Side-chain replacements in a minibinder against the UPF0178 protein GXY16_08815

The starting design was a 63-residue minibinder, two helices joined by a loop, which lay across a largely helical face of the UPF0178 protein GXY16_08815 from Syntrophomonadaceae.

Target sequence: MRIIVDADACPVKETIVKIAGQYHLPVIMVSSTEHLITTPGTEIVMVDNHSQSADIYIANHCQPGDIIVTQDYGLAAIVMARGANAINPFGNIYTDDNIDRLLMQRYLNQKARKAREKTSRTSPRTREDNNRFEFGLNKLINTIDSTV

Starting binder sequence: MREERLRELLRRYYKRALKRFQRLLRRKSKDGSKPFLSDEDLKDAFQAFDNALEDAYEEFQQE

Modelled complex:
């Protein structure tokens, strides 16, 4: 079991590394640029700075039992069709039964942003947001471990 | 409700794109295992999922 993420697009890298360390899981950071992230238990895979290079790498190299952290539902669908697992940075575990609800949520969030009615400081990096991701990632890891 | 209709459309177009990708996987793995997909195959798959979202939106807005 590994955790794989597009490092250039992931807003929860620190939380991923923390949780992975608790479970002693390898973390694969796919990046098109050099990063400062050289912590124990992480591996950096460099890809070309092409459109979708990280997504293409992840889609071809994921294995059954891997956990992909992504906001891209197309990548999530592809890796799940290849036997991997996917979770978004808000702690929602992708399934074939919930993808429509997640896409609806994404649509409503985009619509709210375009309305620019956000008088509040939409600070989605709240402690609660991080807690939801932590909870979802822990749940997914434990689900995979408890299956045969 | 209009939200339930959009969810139904999203599910329908998502499943079409998923079936297209699953057919690709079956073609590539007719020799058995671990199909490697070309960059072009994957770009097409990503585009199909993007098109599915757009198609669901377009149909929803026409109603």
């Amino acid at each position: 079991m590994r955790i794989i993420v597009d490092a250039d697009a992931c807003p929860v890298k620190e939380t991923i590394v923390k949780i992975a360390g608790q479970y002693h899981l390898p973390v694969i950071m796919v990046s098109s640029t050099e990063h400062l992230i050289t912590t124990p238990g992480t591996e950096i895979v460099m890809v070309d700075n092409h459109s979708q290079s990280a997504d293409i790498y992840i889609a071809n190299h994921c294995q059954p039992g891997d956990i992909i952290v992504t906001q891209d539902y197309g990548l999530a669908a592809i890796v799940m069709a290849r036997g991997a697992n996917a979770i978004n940075p808000f702690g929602n575990i992708y399934t074939d039964d919930n993808i429509d609800r997640l896409l609806m949520q994404r649509y409503l969030n985009q619509k709210a942003r375009k309305a620019r009615e956000k008088t509040s400081r939409t600070s989605p990096r709240t402690r609660e947001d991080n807690n939801r991701f932590e909870f979802g990632l822990n749940k997914l890891i434990n689900t995979i471990d408890s299956t045969v | 409700m209009r939200e339930e209709r959009l969810r139904e459309l999203l599910r329908r177009y998502y499943k079409r794109a998923l079936k297209r990708f699953q057919r690709l996987l079956r073609r590539k793995s007719k020799d058995g295992s671990k199909p490697f997909l070309s960059d072009e195959d994957l770009k097409d798959a990503f585009q199909a999922f993007d098109n599915a979202l757009e198609d669901a939106y377009e149909e929803f807005q026409q109603e």

All structures and effects on binding were computed, and are presumably reasonable estimates rather than measurements.

On the binder's first helix, L6 and L10 rested against target M104, R7 and R11 formed salt bridges with target D100, and Y14 lay against target Y73, A77 and I99 while hydrogen bonding to D96. Further along, F21 and L25 met target A81. The loop made backbone hydrogen bonds to target R82 and N60. From the second helix, L42 reached target I56, A59 and N60, while F46 and F49 shared the surface around target G74 and I78.

1. Relative to the starting design, L42F+F46L made the predicted interaction weaker. F46 had covered target Q52, D55, G74, L75 and I78, whereas leucine reached only G74 and I78. The new F42 took over the vacated residues but left target N60, and binder Y14 lost its hydrogen bond to target D96. Moving the ring one helical turn apparently did not reproduce the original fit, and the starting design was retained.

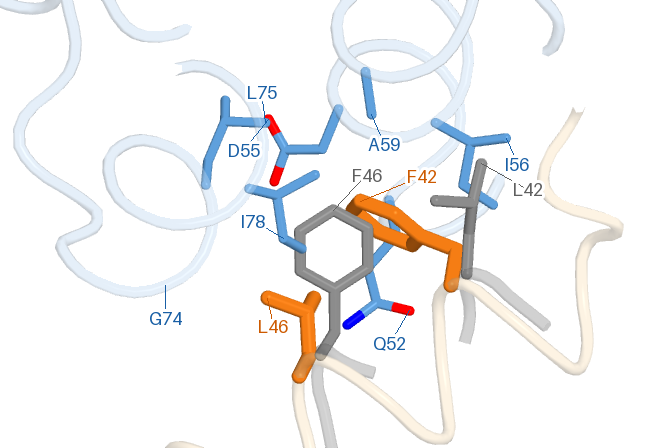
L42F+F46L among target Q52, D55, I56, G74, L75 and I78, with old side chains in gray, new ones in orange and target residues in blue. Only one of the repeated predictions is pictured each time, with dashes for its possible hydrogen bonds; the text counts only contacts that most of the models share.

2. The binder with P35K+F49K was predicted to underperform the starting design by a wide margin. P35 had made a backbone hydrogen bond to target R82, and F49 had lain against target Y73, G74, A77 and I78. The variant could not be placed reliably, so its contacts were unknown. A charge on that nonpolar patch, or a loop loosened without proline, could have been responsible.

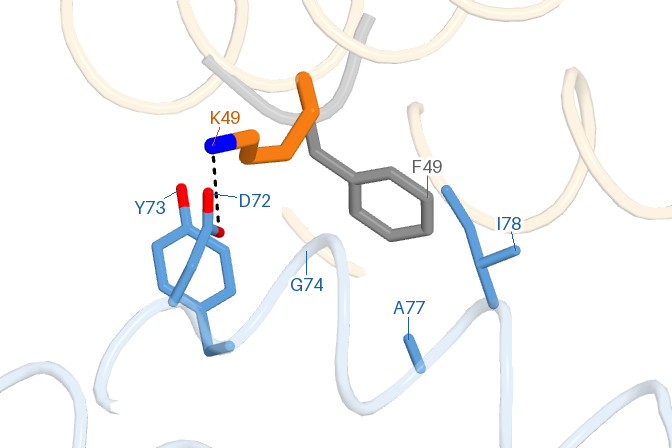
F49K shown with target Y73, G74, A77 and I78.

3. Introducing L10Y+L25V gave a steep decline in predicted binding, and the pair was discarded. Tyrosine kept the leucine's contact with target L103 but exchanged M104 for D100. At binder position 25, valine gave up target A81 and only grazed R82. Its short, branched side chain suits helices poorly and may have been the liability, although neither replacement was tested alone.

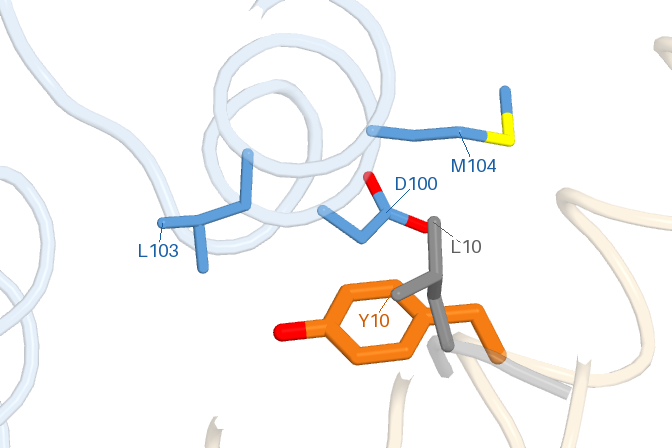
L10Y beside target D100, L103 and M104.

4. The L53A variant and the starting design were predicted to bind about equally. L53 had only brushed target Y73, and alanine made no lasting contact, so there was probably little to lose. Binder Y14 and F49 also ceased to pack against target Y73, while binder K34 gained target R82. The leucine was kept.

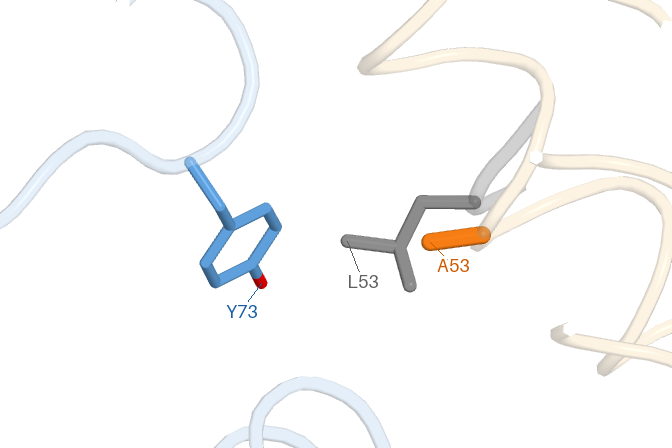
L53A shown with target Y73.

5. Under Q22K, the modelled interface became stronger, and this variant became the best design so far. Glutamine had made no persistent contact, whereas lysine leaned against target A81. The methylene groups of lysine can cover a small nonpolar residue while leaving the charge in solvent, which may explain the gain.

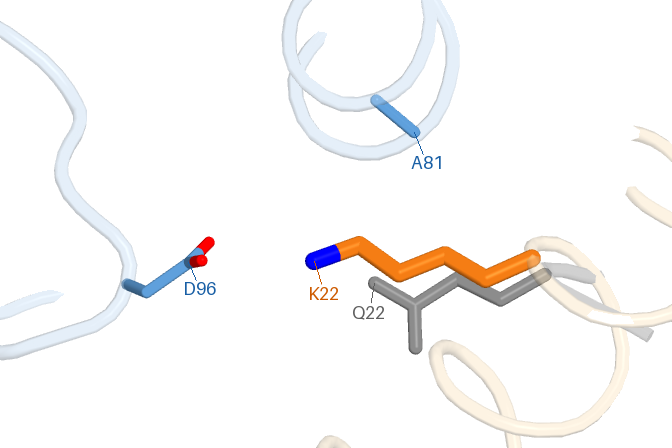
Q22K shown with target A81 and D96.

6. Introducing D39H+F49Y sharply lowered predicted binding, and neither was kept. H39 settled against target I56, which aspartate had scarcely reached. Y49 remained on target Y73, G74 and A77 but lost I78 and the backbone hydrogen bond to Y73. The added hydroxyl may have displaced the ring from a close nonpolar fit, though the histidine could also have contributed.

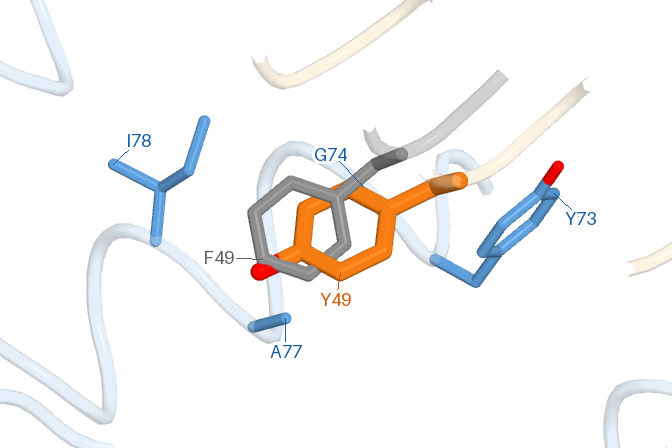
F49Y beside target Y73, G74, A77 and I78.

7. Relative to the best design so far, L10Y+Y57E made the predicted interaction stronger, and both were carried forward. L10 had by then been touching target D100 and L103, and tyrosine added M104. E57 lay against target Y107, as Y57 had, while binder K22 lost target A81. Since L10Y had also featured in step 3, the opposite outcomes suggested that its partner replacement or the surrounding sequence mattered.

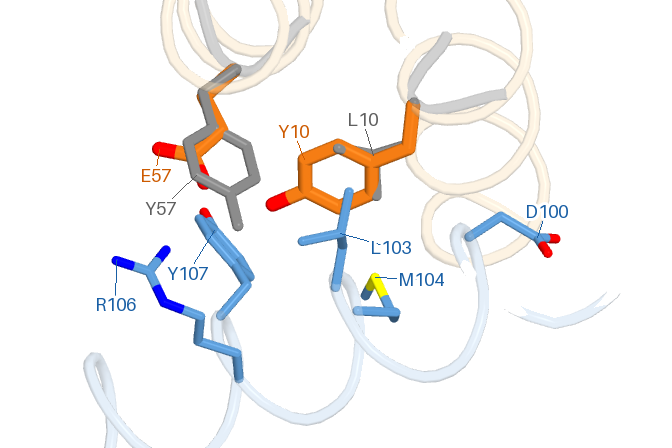
L10Y+Y57E with target D100, L103, M104 and Y107.

8. The binder with F46Y was predicted to fall far short of the best design so far. Tyrosine gained a hydrogen bond to target D55 but surrendered the phenylalanine's packing against D55, I56 and L75. Nearby, binder F49 lost its backbone hydrogen bond to target Y73. The new polar bond seemingly could not repay the disturbance to a snug hydrophobic site.

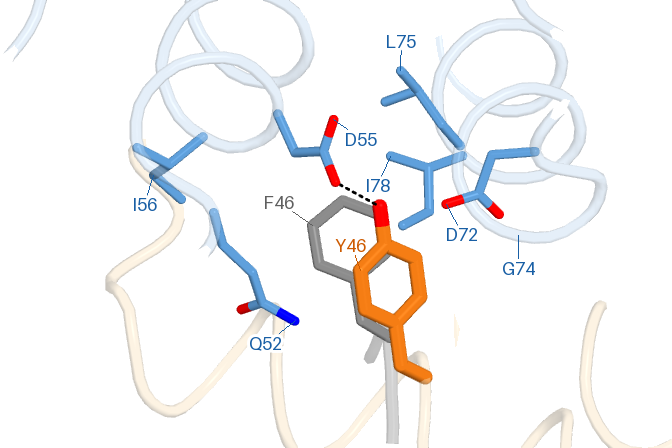
F46Y among target Q52, D55, I56, G74, L75 and I78.

9. Introducing L25Q+K34L brought an improvement in predicted binding, and the variant became the best design so far. L25 had rested on target A81 and R82, whereas glutamine hydrogen bonded to R82 and to the backbone of A81. In the loop, L34 traded the lysine's bond to the backbone of target C62 for packing against R82. Together they plausibly suited both aspects of that arginine, its polar groups and its aliphatic stem.

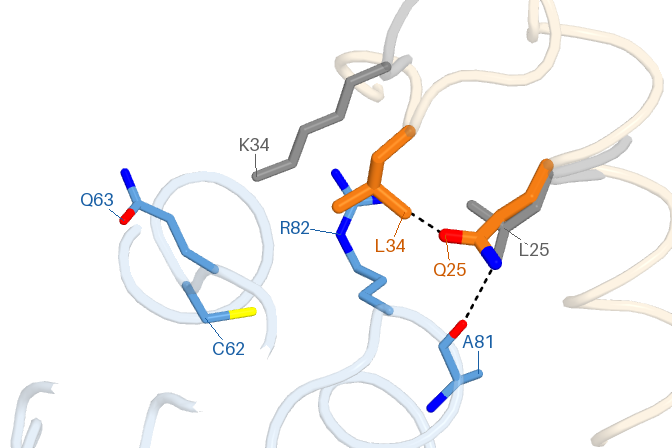
L25Q+K34L with target C62, A81 and R82.

10. The K43R variant and the best design so far were predicted to bind about the same. Arginine lay against target I56 just as lysine had, suggesting that either long, positively charged side chain could supply this contact. The lysine was retained.

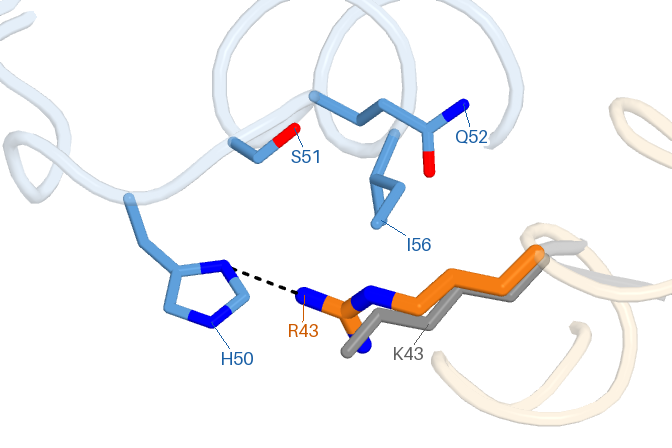
K43R shown with target Q52 and I56.

11. Under R7Q+L37S, the modelled interface became much weaker. R7 had touched target D100, R101 and M104 and formed a salt bridge with D100, but glutamine kept only M104. S37 lost the backbone hydrogen bond that L37 had made to target N60, perhaps because the loop shifted. Separate anchors thus disappeared together, and the cost could not be divided between them.

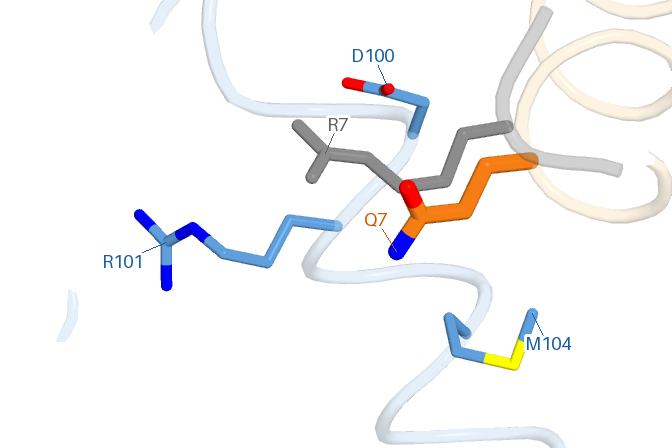
R7Q beside target D100, R101 and M104.

12. Introducing F49V+F60V greatly lowered predicted binding. V49 retained only target A77, losing Y73, G74 and I78 along with the backbone hydrogen bond, and V60 no longer reached target Y107. Valine was probably too short to stand in for the rings, and new contacts elsewhere, such as binder L18 against target A77, did not compensate.

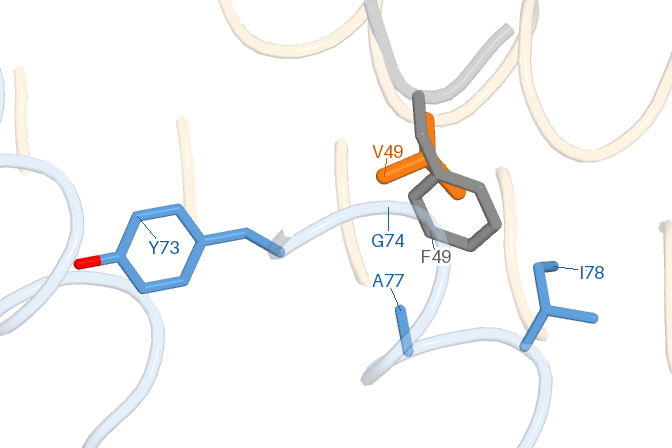
F49V with target Y73, G74, A77 and I78.

13. Relative to the best design so far, Y10N+Y14N made the predicted interaction far weaker. N10 kept target M104 but left D100 and L103. N14 touched and hydrogen bonded to target Y73, but abandoned A77, I99 and the bond to D96. The salt bridge from binder R7 to target D100 also vanished. Small polar amides presumably left bare the nonpolar surface that the rings had covered.

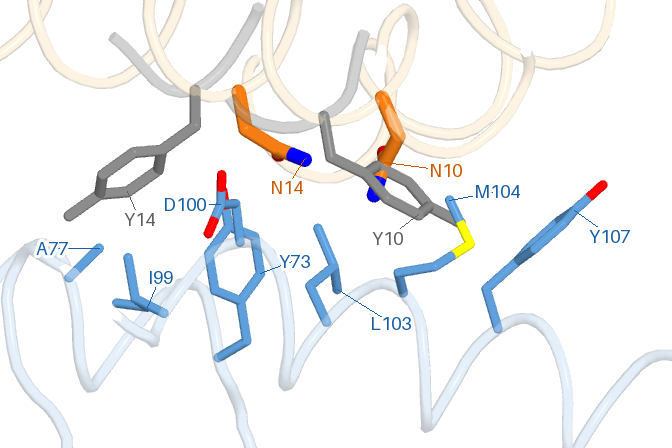
Y10N+Y14N with target Y73, A77, I99, D100, L103 and M104.

14. The binder with L34F+L53G was predicted to underperform the best design so far. F34 kept target R82 and added P64. L53, which in this design lay against target Y73 and L103, lost both on becoming glycine. That lost packing and glycine's tendency to destabilize helices offered one explanation, but the bulkier loop residue may have shared the cost.

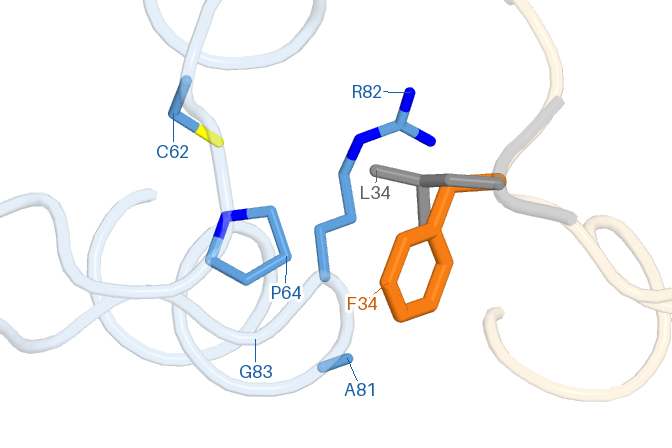
L34F beside target P64 and R82.

15. Introducing L34W gave a decline in predicted binding. Tryptophan preserved the leucine's packing against target R82, added P64 and hydrogen bonded to the R82 backbone. These richer contacts did not explain the result, and leucine stayed in place.

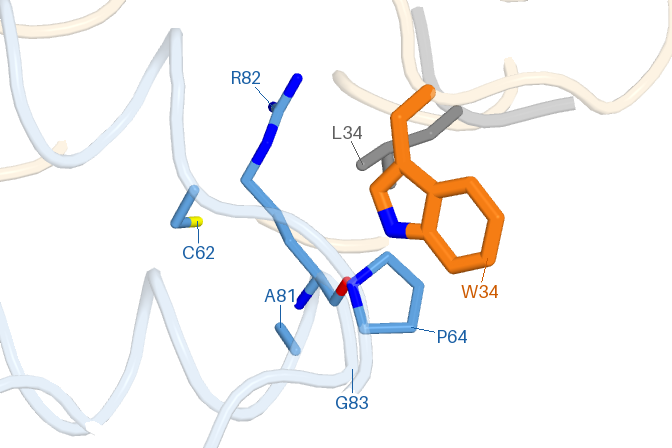
L34W beside target P64 and R82.

16. The R11H+L53F variant and the best design so far were predicted to bind similarly. H11 still touched target D100 but lacked the arginine's salt bridge, while F53 met target Y73 and L103 as leucine had. Elsewhere, binder Q61 gained a hydrogen bond to target Y107, and binder R7 approached the like charge of target R101. Either both positions were tolerant or the effects cancelled, and the pair was not adopted.

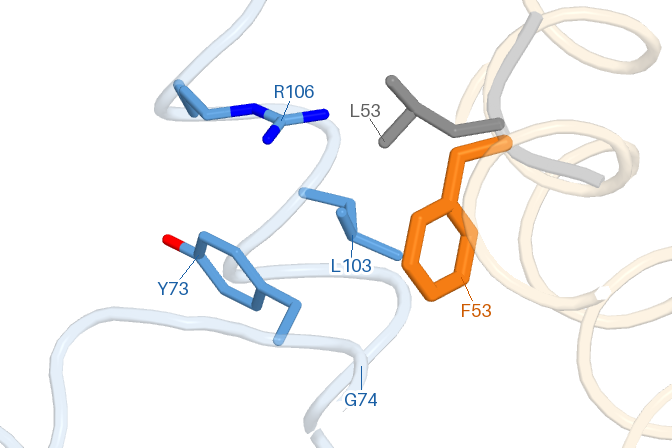
L53F with target Y73 and L103.

17. Under L6V, the modelled interface became much weaker. Leucine had spanned target M104 and Y107, whereas valine reached only M104. This lone replacement showed that hydrophobicity by itself was insufficient here, and the reach of leucine, perhaps with its greater preference for helices, appeared to matter.

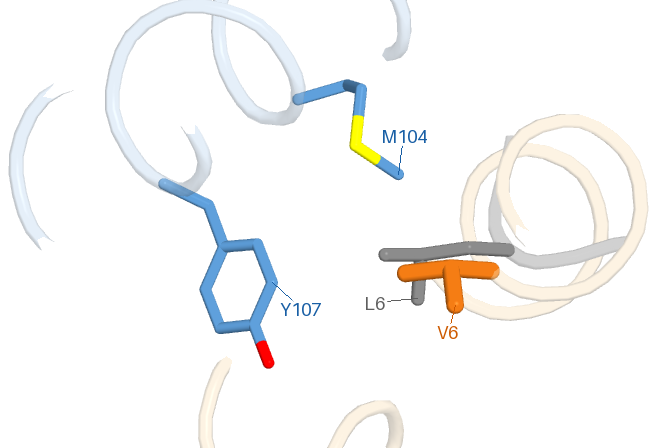
L6V beside target M104 and Y107.

18. Introducing F46Y, now in the design carrying Q25 and L34, again lowered predicted binding severely. Tyrosine hydrogen bonded to target D55 and D72 but lost Q52, I56 and L75, and binder Y14 lost its bond to target D96. As in step 8, satisfying the hydroxyl seemed to come at the expense of the ring's packing.

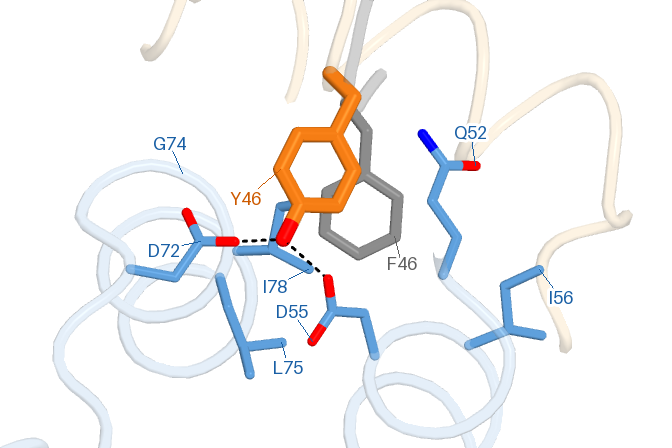
F46Y among target D55, I56, D72, G74, L75 and I78.

19. Relative to the best design so far, F21L+Q25E made the predicted interaction much weaker. F21 had covered target I78, A81 and R82, of which leucine kept only I78. E25 formed a salt bridge with target R82 but lost the bond to the A81 backbone, probably because a carboxylate cannot donate a hydrogen bond as an amide can. Either loss could have outweighed the new charge pair.

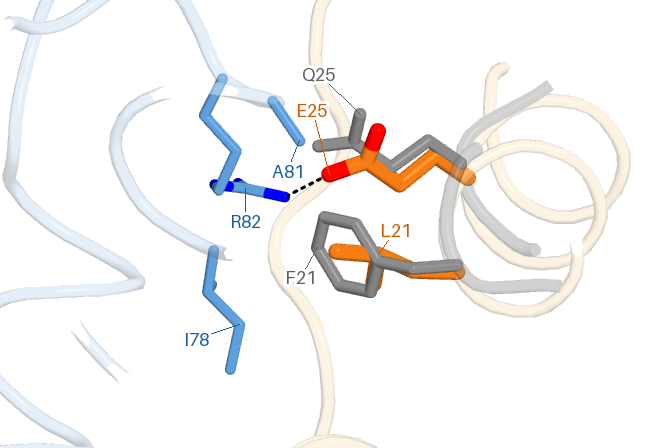
F21L+Q25E with target I78, A81 and R82.

The best design overall emerged from step 9 and carried L10Y+Q22K+L25Q+K34L+Y57E. It was predicted to bind far better than the starting design, and its interface was modelled with confidence.

Final binder sequence: MREERLRELYRRYYKRALKRFKRLQRRKSKDGSLPFLSDEDLKDAFQAFDNALEDAEEEFQQE

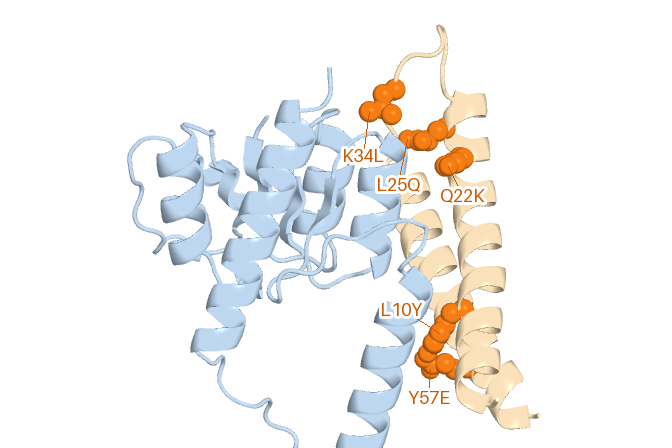
The whole final complex, with the target in pale blue, the binder in pale orange and side chains differing from the start as orange spheres.

The predictions favored phenylalanine at binder positions 46, 49 and 21, covering the nonpolar target surface from G74 to A81. The evidence was clearest at position 46, where tyrosine alone was twice very costly, while the other two were changed only in pairs. Along target D96 to Y107, the preferred binder had leucine at 6, arginine at 7 to pair with target D100, and tyrosines at 10 and 14. Around target R82, it had a hydrogen-bonding glutamine at 25 and a moderately sized leucine at 34, in a loop whose backbone also held target N60. Binder K22 helped when introduced, although its contact did not persist, and E57 was favored in company with Y10. Binder position 43 accepted arginine, and position 53 appeared fairly tolerant.

The predictions argued against shortening the main hydrophobic side chains, adding hydroxyls or charge at binder positions 46 and 49, and enlarging position 34 to an aromatic ring. Extra hydrogen bonds or salt bridges did not rescue designs that had lost aromatic packing at the centre of the interface.